# A minibinder at the surface of a YceI-like domain

A histidine, able to give or accept a hydrogen bond, stood on a strand of the target, a lipid/polyisoprenoid-binding YceI-like domain-containing protein. Around it, hydrophobic side chains mingled with arginines and lysines. The starting design, a 64-residue minibinder, met this site with three helices and a C-terminal tail.

Target sequence: MTTDTTSAHPQTPDGWTAGTWTIDPAHTAVSFSARHLMSRVRGTFAEVSGQIVTDPDPARSSVTAVIGTASVNTGNQMRDDHLRSADFFDVQTHPQMRFVSQSLRRAAGSWVLSGELTIRDVTRAVDLEVEFLGSDPTGLQGEPRIGFSAQATISRRDFGVTFGLVADGTKIVVADKIDIVLDVQASPAV

Starting binder sequence: MTPTDFLYLMLDEARTPEEFEAYYQLFLKKFEGDNSKEFKGVKELMEEILLVVRGEIPHKLPAF

The predicted pose of the binder on its target:
């Protein structure tokens, strides 16, 4: 005897809407944090742009995103100027960070978006743990919107951001691991 | 693993003054006999970190 116990939600989240979407920087937060001794330094990037393509099959979806590195903000001007310098982001040479997705898959009850992250001149594969937050068909102007959250931990040394001991006596004591949190809203591409 | 790699391990993992001390003691054991400029520089920085996290000297170690 067999009973039908098939789930009503196979691999498509509730409210999943296929389409092409433009990231809305006014309602998107790109956040990072790193350990500094017994505390954390936290920051954001205000300049973000990109496109999300949601397919009826979520696994066929894709993302391209660009972040303006000069837009870093940790709430401390001297620190932000240092982060913009050649010691870290080197914004004059590398004005943008870039993410290009390669795959989206279901894993252990969550979605994993794999892609290539480029910081400075270094590209590395990274995995983002992603949650689809739903769609809002009415939006602010009656337009549909979609929302995602995502998180990852990366190593800044993997991208050549290795500044630590400086021969001039300046000592930077920030952890290698950087936690990333993304809160993304997007609206239909025009 | 280099002395600098171990410093990053401490910075990533230690959360309390006692944990910073524990990583420092492990560092000394792992690099016993190392006389490199890198080892000496990291050792001095770790010792300053210990004084800072214990509240024994003013915190002047910048983040970024």
């Amino acid at each position: 005897m067999t009973t039908d116990t098939t789930s009503a939600h196979p691999q498509t989240p509730d409210g999943w809407t296929a389409g092409t979407w433009t990231i809305d920087p006014a309602h998107t937060a790109v956040s990072f944090s790193a350990r500094h001794l017994m505390s954390r330094v936290r920051g954001t990037f205000a300049e973000v742009s990109g496109q999300i393509v949601t397919d009826p099959d979520p696994a066929r979806s894709s993302v391209t995103a660009v972040i303006g590195t000069a837009s870093v903000n940790t709430g401390n001007q001297m620190r932000d100027d240092h982060l913009r310098s050649a010691d870290f982001f080197d914004v004059q040479t590398h004005p943008q960070m870039r993410f290009v997705s390669q795959s989206l898959r279901r894993a252990a009850g969550s979605w994993v978006l794999s892609g290539e992250l480029t910081i400075r001149d270094v590209t590395r594969a990274v995995d983002l743990e992603v949650e689809f937050l739903g769609s809002d068909p009415t939006g602010l102007q009656g337009e549909p919107r979609i929302g995602f959250s995502a998180q990852a931990t990366i190593s800044r040394r993997d991208f050549g951001v290795t500044f630590g001991l400086v021969a001039d006596g300046t000592k930077i004591v920030v952890a290698d691991k950087i936690d990333i949190v993304l809160d993304v809203q997007a609206s239909p591409a025009v | 693993m280099t002395p600098t790699d171990f410093l990053y391990l401490m910075l990533d993992e230690a959360r309390t003054p006692e944990e910073f001390e524990a990583y420092y003691q492990l560092f000394l054991k792992k690099f016993e006999g190392d006389n490199s400029k890198e080892f000496k520089g990291v050792k001095e920085l770790m010792e300053e970190i210990l004084l800072v996290v214990r509240g024994e000297i003013p915190h002047k170690l910048p983040a970024f």

All structures and binding outcomes here were computed, and experiments might show otherwise. Each variant was made from, and compared with, the working design, meaning the best one up to that point.

## 1. L45I+F64Q

Against the target, L45I+F64Q made for a far worse predicted binder. The binder's F64 had nestled among target residues V41, R79, L83, F88 and V174, whereas glutamine lay against R79, H82 and I172. Binder position 45 also lost target V173. Leaving the hydrophobic pocket was probably costly, although neither mutation was tried alone.

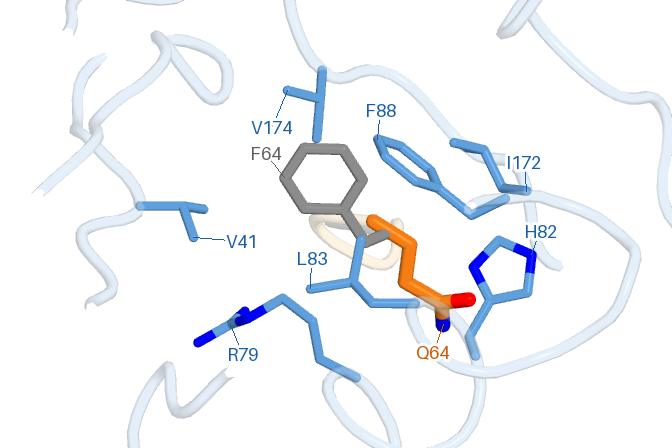
F64Q, with the old side chain gray, the new one orange and target residues, including V41, L83 and F88, blue. These views use one predicted model apiece and draw its polar contacts as dashes; only those that persist from model to model count as bonds in the text.

## 2. I49R+L61T

With I49R+L61T, predicted affinity fell far below that of the working design. The binder's I49 had touched target L37 and V173, and its L61 had rested on target K171 and V173. Polar replacements plausibly suited this surface poorly, but the variant could not be placed reliably, leaving its contacts unknown.

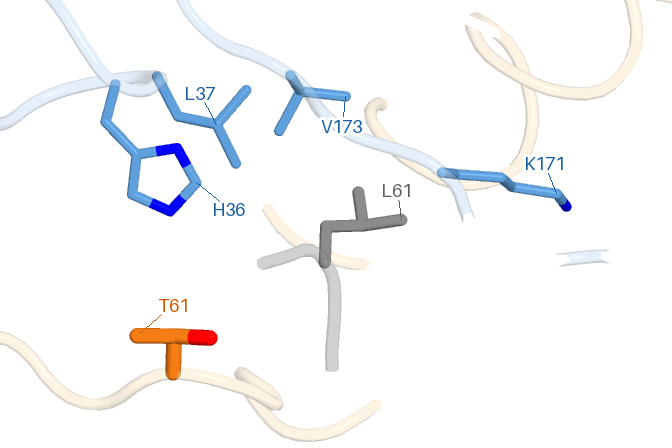
L61T, with the variant laid onto the earlier design's pose near target H36, L37, K171 and V173.

## 3. L61F+P62I

L61F+P62I appeared beneficial to modelled binding, and both mutations were carried forward. The binder's F61 still lay against target K171 and V173, though its backbone hydrogen bond to H36 was gone. Binder I62 touched target T170 and I172, keeping the backbone bond to V173 and adding another to K171. Unlike proline, isoleucine has a backbone NH to donate, so better strand-like pairing may have helped, as may the larger side chain at 61.

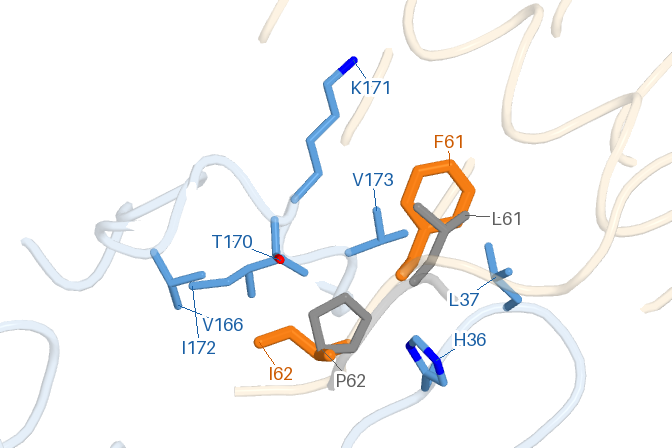
L61F+P62I beside target H36, T170, K171, I172 and V173.

## 4. D12A+A63Y

D12A+A63Y produced a much poorer binder in the prediction. Alanine removed the binder carboxylate that had paired with target K177 and hydrogen-bonded to the backbone of D176 and K177. Tyrosine added bulk where the binder's A63 had fitted against target H36 and V41. Either could have hurt, and no dependable bound arrangement emerged to distinguish them.

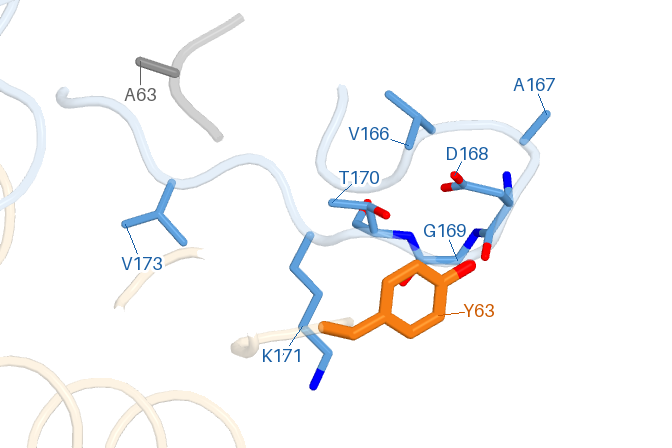
A63Y, with the variant superimposed on the earlier design's pose near target V166, T170, K171 and V173.

## 5. A63V+F64Y

Consider A63V+F64Y, which sharply lowered the computed affinity. The binder's V63 kept target H36 but lost V41, and its Y64 gave up the hydrophobic pocket to lie against target R79, H82 and I172. Binder I62 also lost its backbone bond to target V173. The pocket may not tolerate an added hydroxyl, or the branched valine may have shifted the tail.

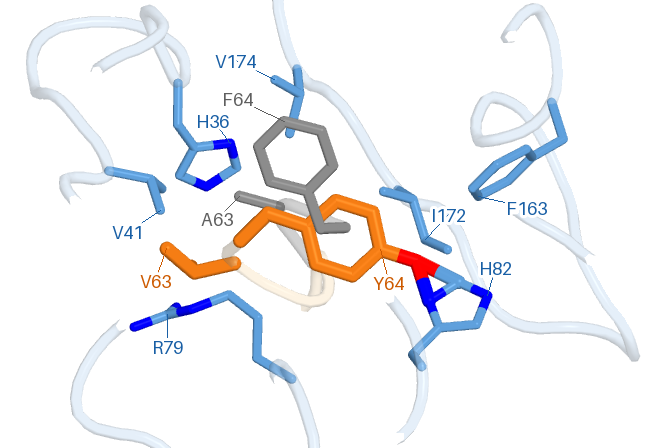
A63V+F64Y with target H36, V41, R79, H82 and I172.

## 6. A14Y+P17V

A14Y+P17V appeared detrimental to predicted binding. The backbone of binder A14 had hydrogen-bonded to target R35, whereas tyrosine lost that bond and only grazed L37. Binder V17 touched target M38 just as proline had. The missing bond was one possible cause, and the loss of proline's rigidity another.

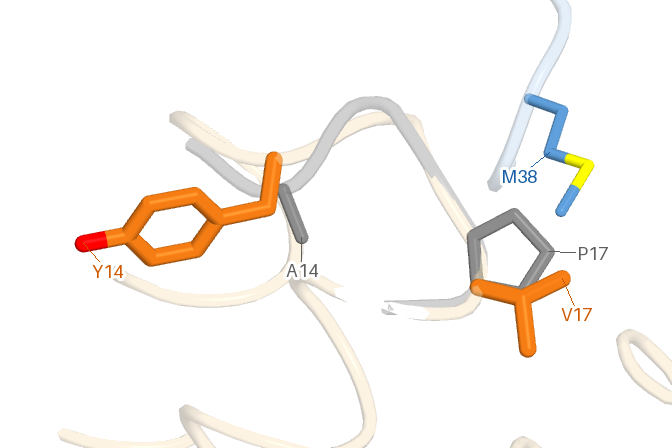
A14Y+P17V near target M38.

## 7. H59D

Against the target, H59D made for a better predicted binder, and it joined the working design. Aspartate kept the hydrogen bond to target H36 while giving up histidine's packing against H36 and L37. Elsewhere, binder V52 reached target L37, and binder A63 lost target V41. A carboxylate may be a better partner for H36 on this rather basic surface, though the contacts alone did not explain the gain.

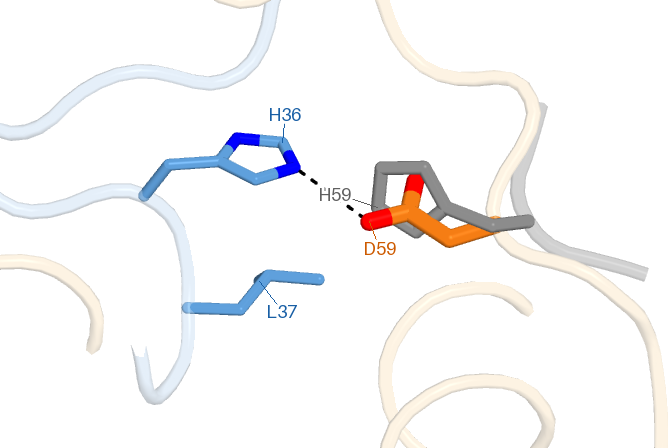
H59D beside target H36 and L37.

## 8. Y8R+F64I

Under Y8R+F64I, expected affinity dropped steeply. The binder's Y8 had hydrogen-bonded to target R156, and arginine lost that bond while bringing positive charge near target R157. The salt bridge from binder D5 to R157 also disappeared. At the tail, binder I64 merely brushed target R79, H82 and I172. Charge repulsion and a vacated pocket probably both contributed.

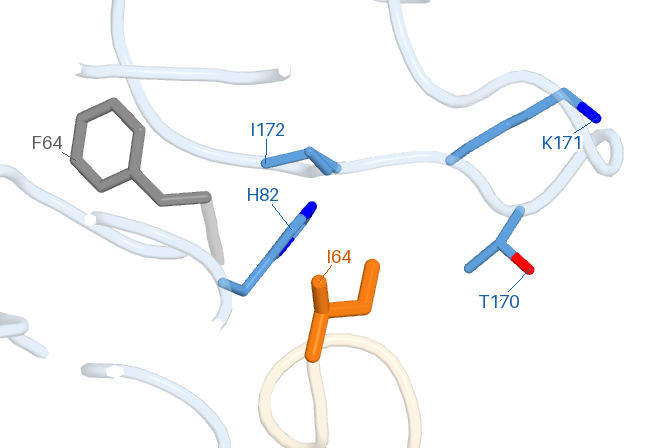
F64I, with the old binder laid onto the new pose near target H82, T170, K171 and I172.

## 9. T16E+L45Q

T16E+L45Q appeared highly detrimental to modelled binding. Binder position 16 scarcely reached target M38 before or after, and position 45 stayed against target K171. Farther away, binder F20 gained target M38, while binder I62 lost its backbone bond to target V173. The tail may have been disturbed indirectly, but the local contacts offered no explanation.

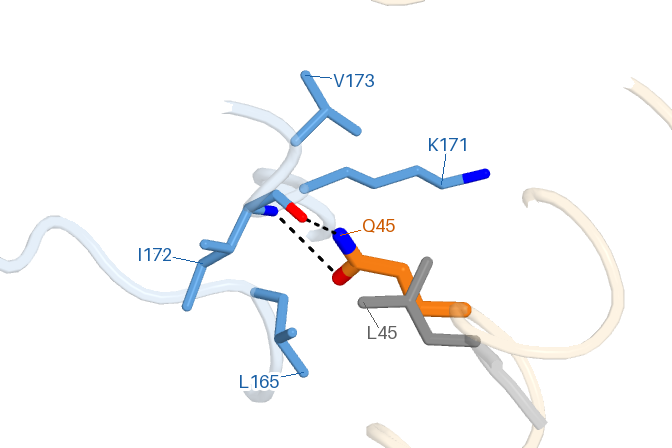
L45Q with target L165, K171, I172 and V173.

## 10. Y8K

Y8K made for a far weaker binder by prediction. Lysine formed a salt bridge with target D176, but it lost tyrosine's hydrogen bond to R156 and placed a like charge beside R157, where the ring had rested. The binder's D12 also lost its salt bridge to target K177. As arginine had suggested, a cation seemed ill suited here, even with an acidic partner available.

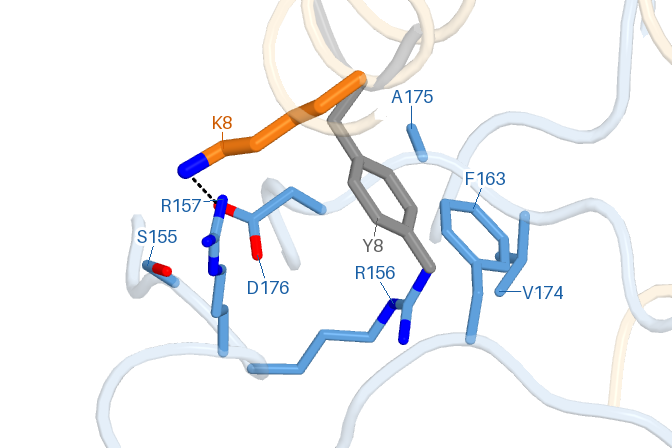
Y8K among target R156, R157, A175 and D176.

## 11. F61N

Consider F61N. Relative to the working design, predicted affinity was greatly lowered. By this stage the binder's F61 spanned target L37, K171 and V173, of which asparagine retained only V173. This single mutation suggested that a large nonpolar side chain was needed to bridge the target's strand and loop.

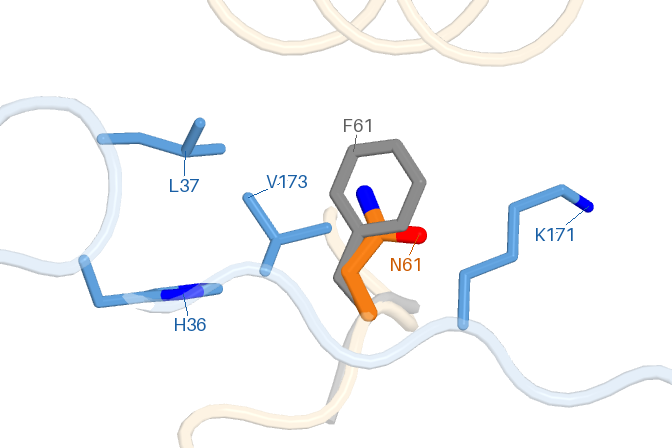
F61N beside target H36, L37, K171 and V173.

## 12. F61L+A63M

F61L+A63M appeared very harmful to computed binding. Returning binder position 61 to leucine preserved contact with target K171 and V173 but not L37. Binder M63 left target H36 and only skimmed I172. Leucine may have been too short, or methionine too long, and their effects could not be separated.

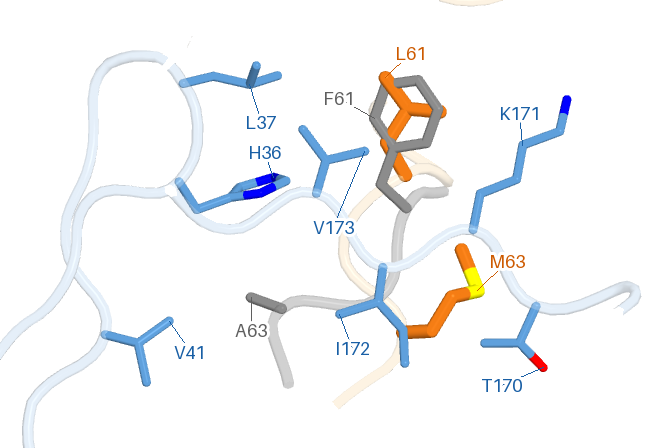
F61L+A63M with target H36, L37, K171, I172 and V173.

## 13. G41P

Against the target, G41P left the binder essentially unchanged in predicted strength. Neither glycine nor proline at this position in the binder's third helix made lasting contact with the target. Proline often strains a helix, but any such effect seemed not to reach the interface.

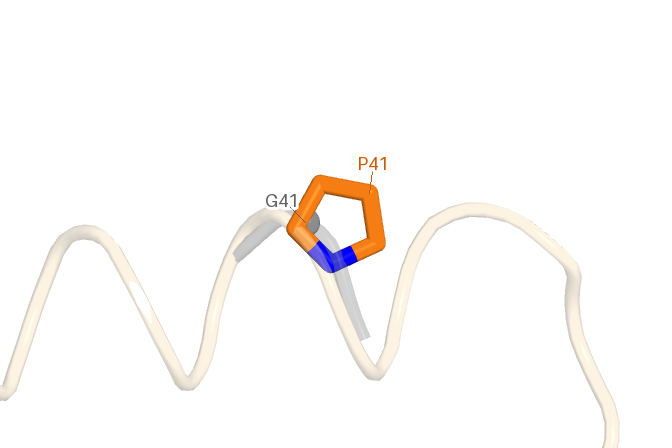
G41P in the binder, with no target residue close enough to be drawn.

## 14. R15G

With R15G, modelled affinity was neither appreciably raised nor lowered. Glycine removed a positive charge near target R35 and made only glancing contact with R35 and M38, while the backbone of binder D12 gained a hydrogen bond to R35. Perhaps the repulsion had been mild, or added flexibility offset its relief.

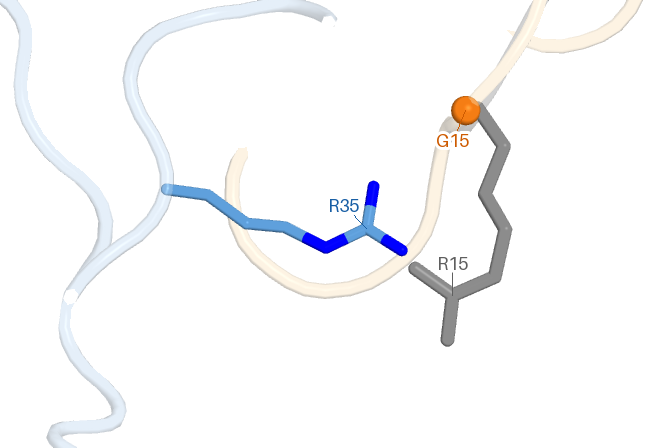
R15G near target R35.

## 15. L11Q+F61D

L11Q+F61D appeared severely detrimental to predicted binding. Binder Q11 stayed against target V173 and A175 and added hydrogen bonds to R35 and V174. Binder D61, however, abandoned target L37, K171 and V173 for H36, and the neighbouring I62 lost its backbone pairing with the target. Given the F61N result, position 61 was the likelier cause, though it was not isolated here.

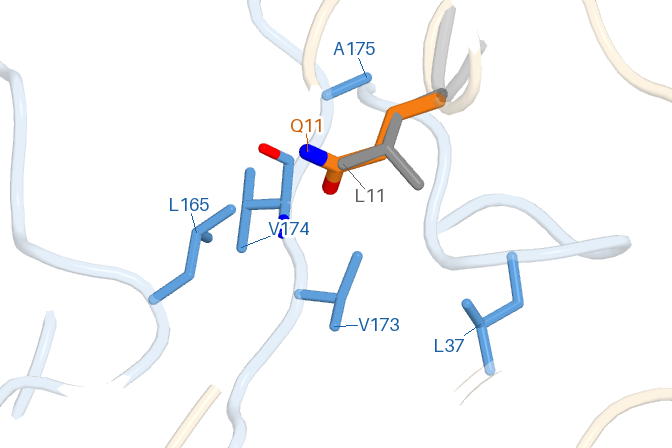
L11Q with target L37, V173, V174 and A175.

## The resulting design

The best design overall carried H59D+L61F+P62I. It was predicted to bind far better than the starting design, with a confidently modelled interface.

Final binder sequence: MTPTDFLYLMLDEARTPEEFEAYYQLFLKKFEGDNSKEFKGVKELMEEILLVVRGEIPDKFIAF

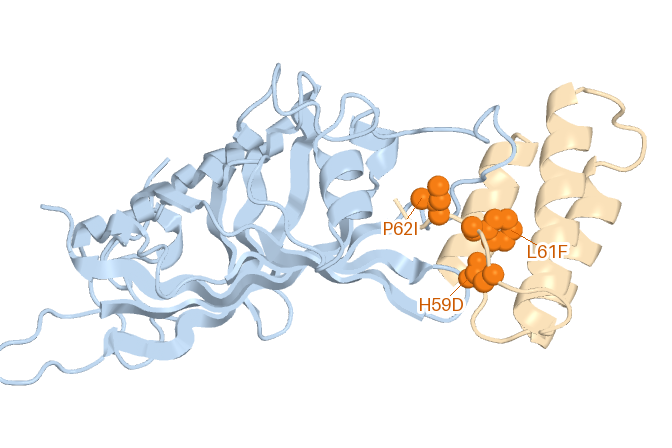
The whole final complex, with the target pale blue, the binder pale orange and side chains that differ from the start as orange spheres.

## What this target wants

The predictions favored a closely fitted binder tail. It had aspartate at 59 to bond with target H36, and phenylalanine at 61 to cover target L37, K171 and V173. Isoleucine at 62 paired its backbone with the target's loop, a small alanine followed at 63, and phenylalanine at 64 filled the pocket around target V41, L83 and F88. The evidence for binder positions 62 to 64 came only from paired mutations.

On the binder's first helix, the favored design kept Y8 against target R156 and R157, with the acids D5 and D12 facing target R157 and K177. Nonpolar binder residues F20, I49, V52 and V53 gathered around target L37.

The predictions argued against positive charge at binder position 8 and small polar residues at 61. More tentatively, they disfavored bulk at 63, replacement of F64, and changes that loosened the tail's backbone pairing with target V173.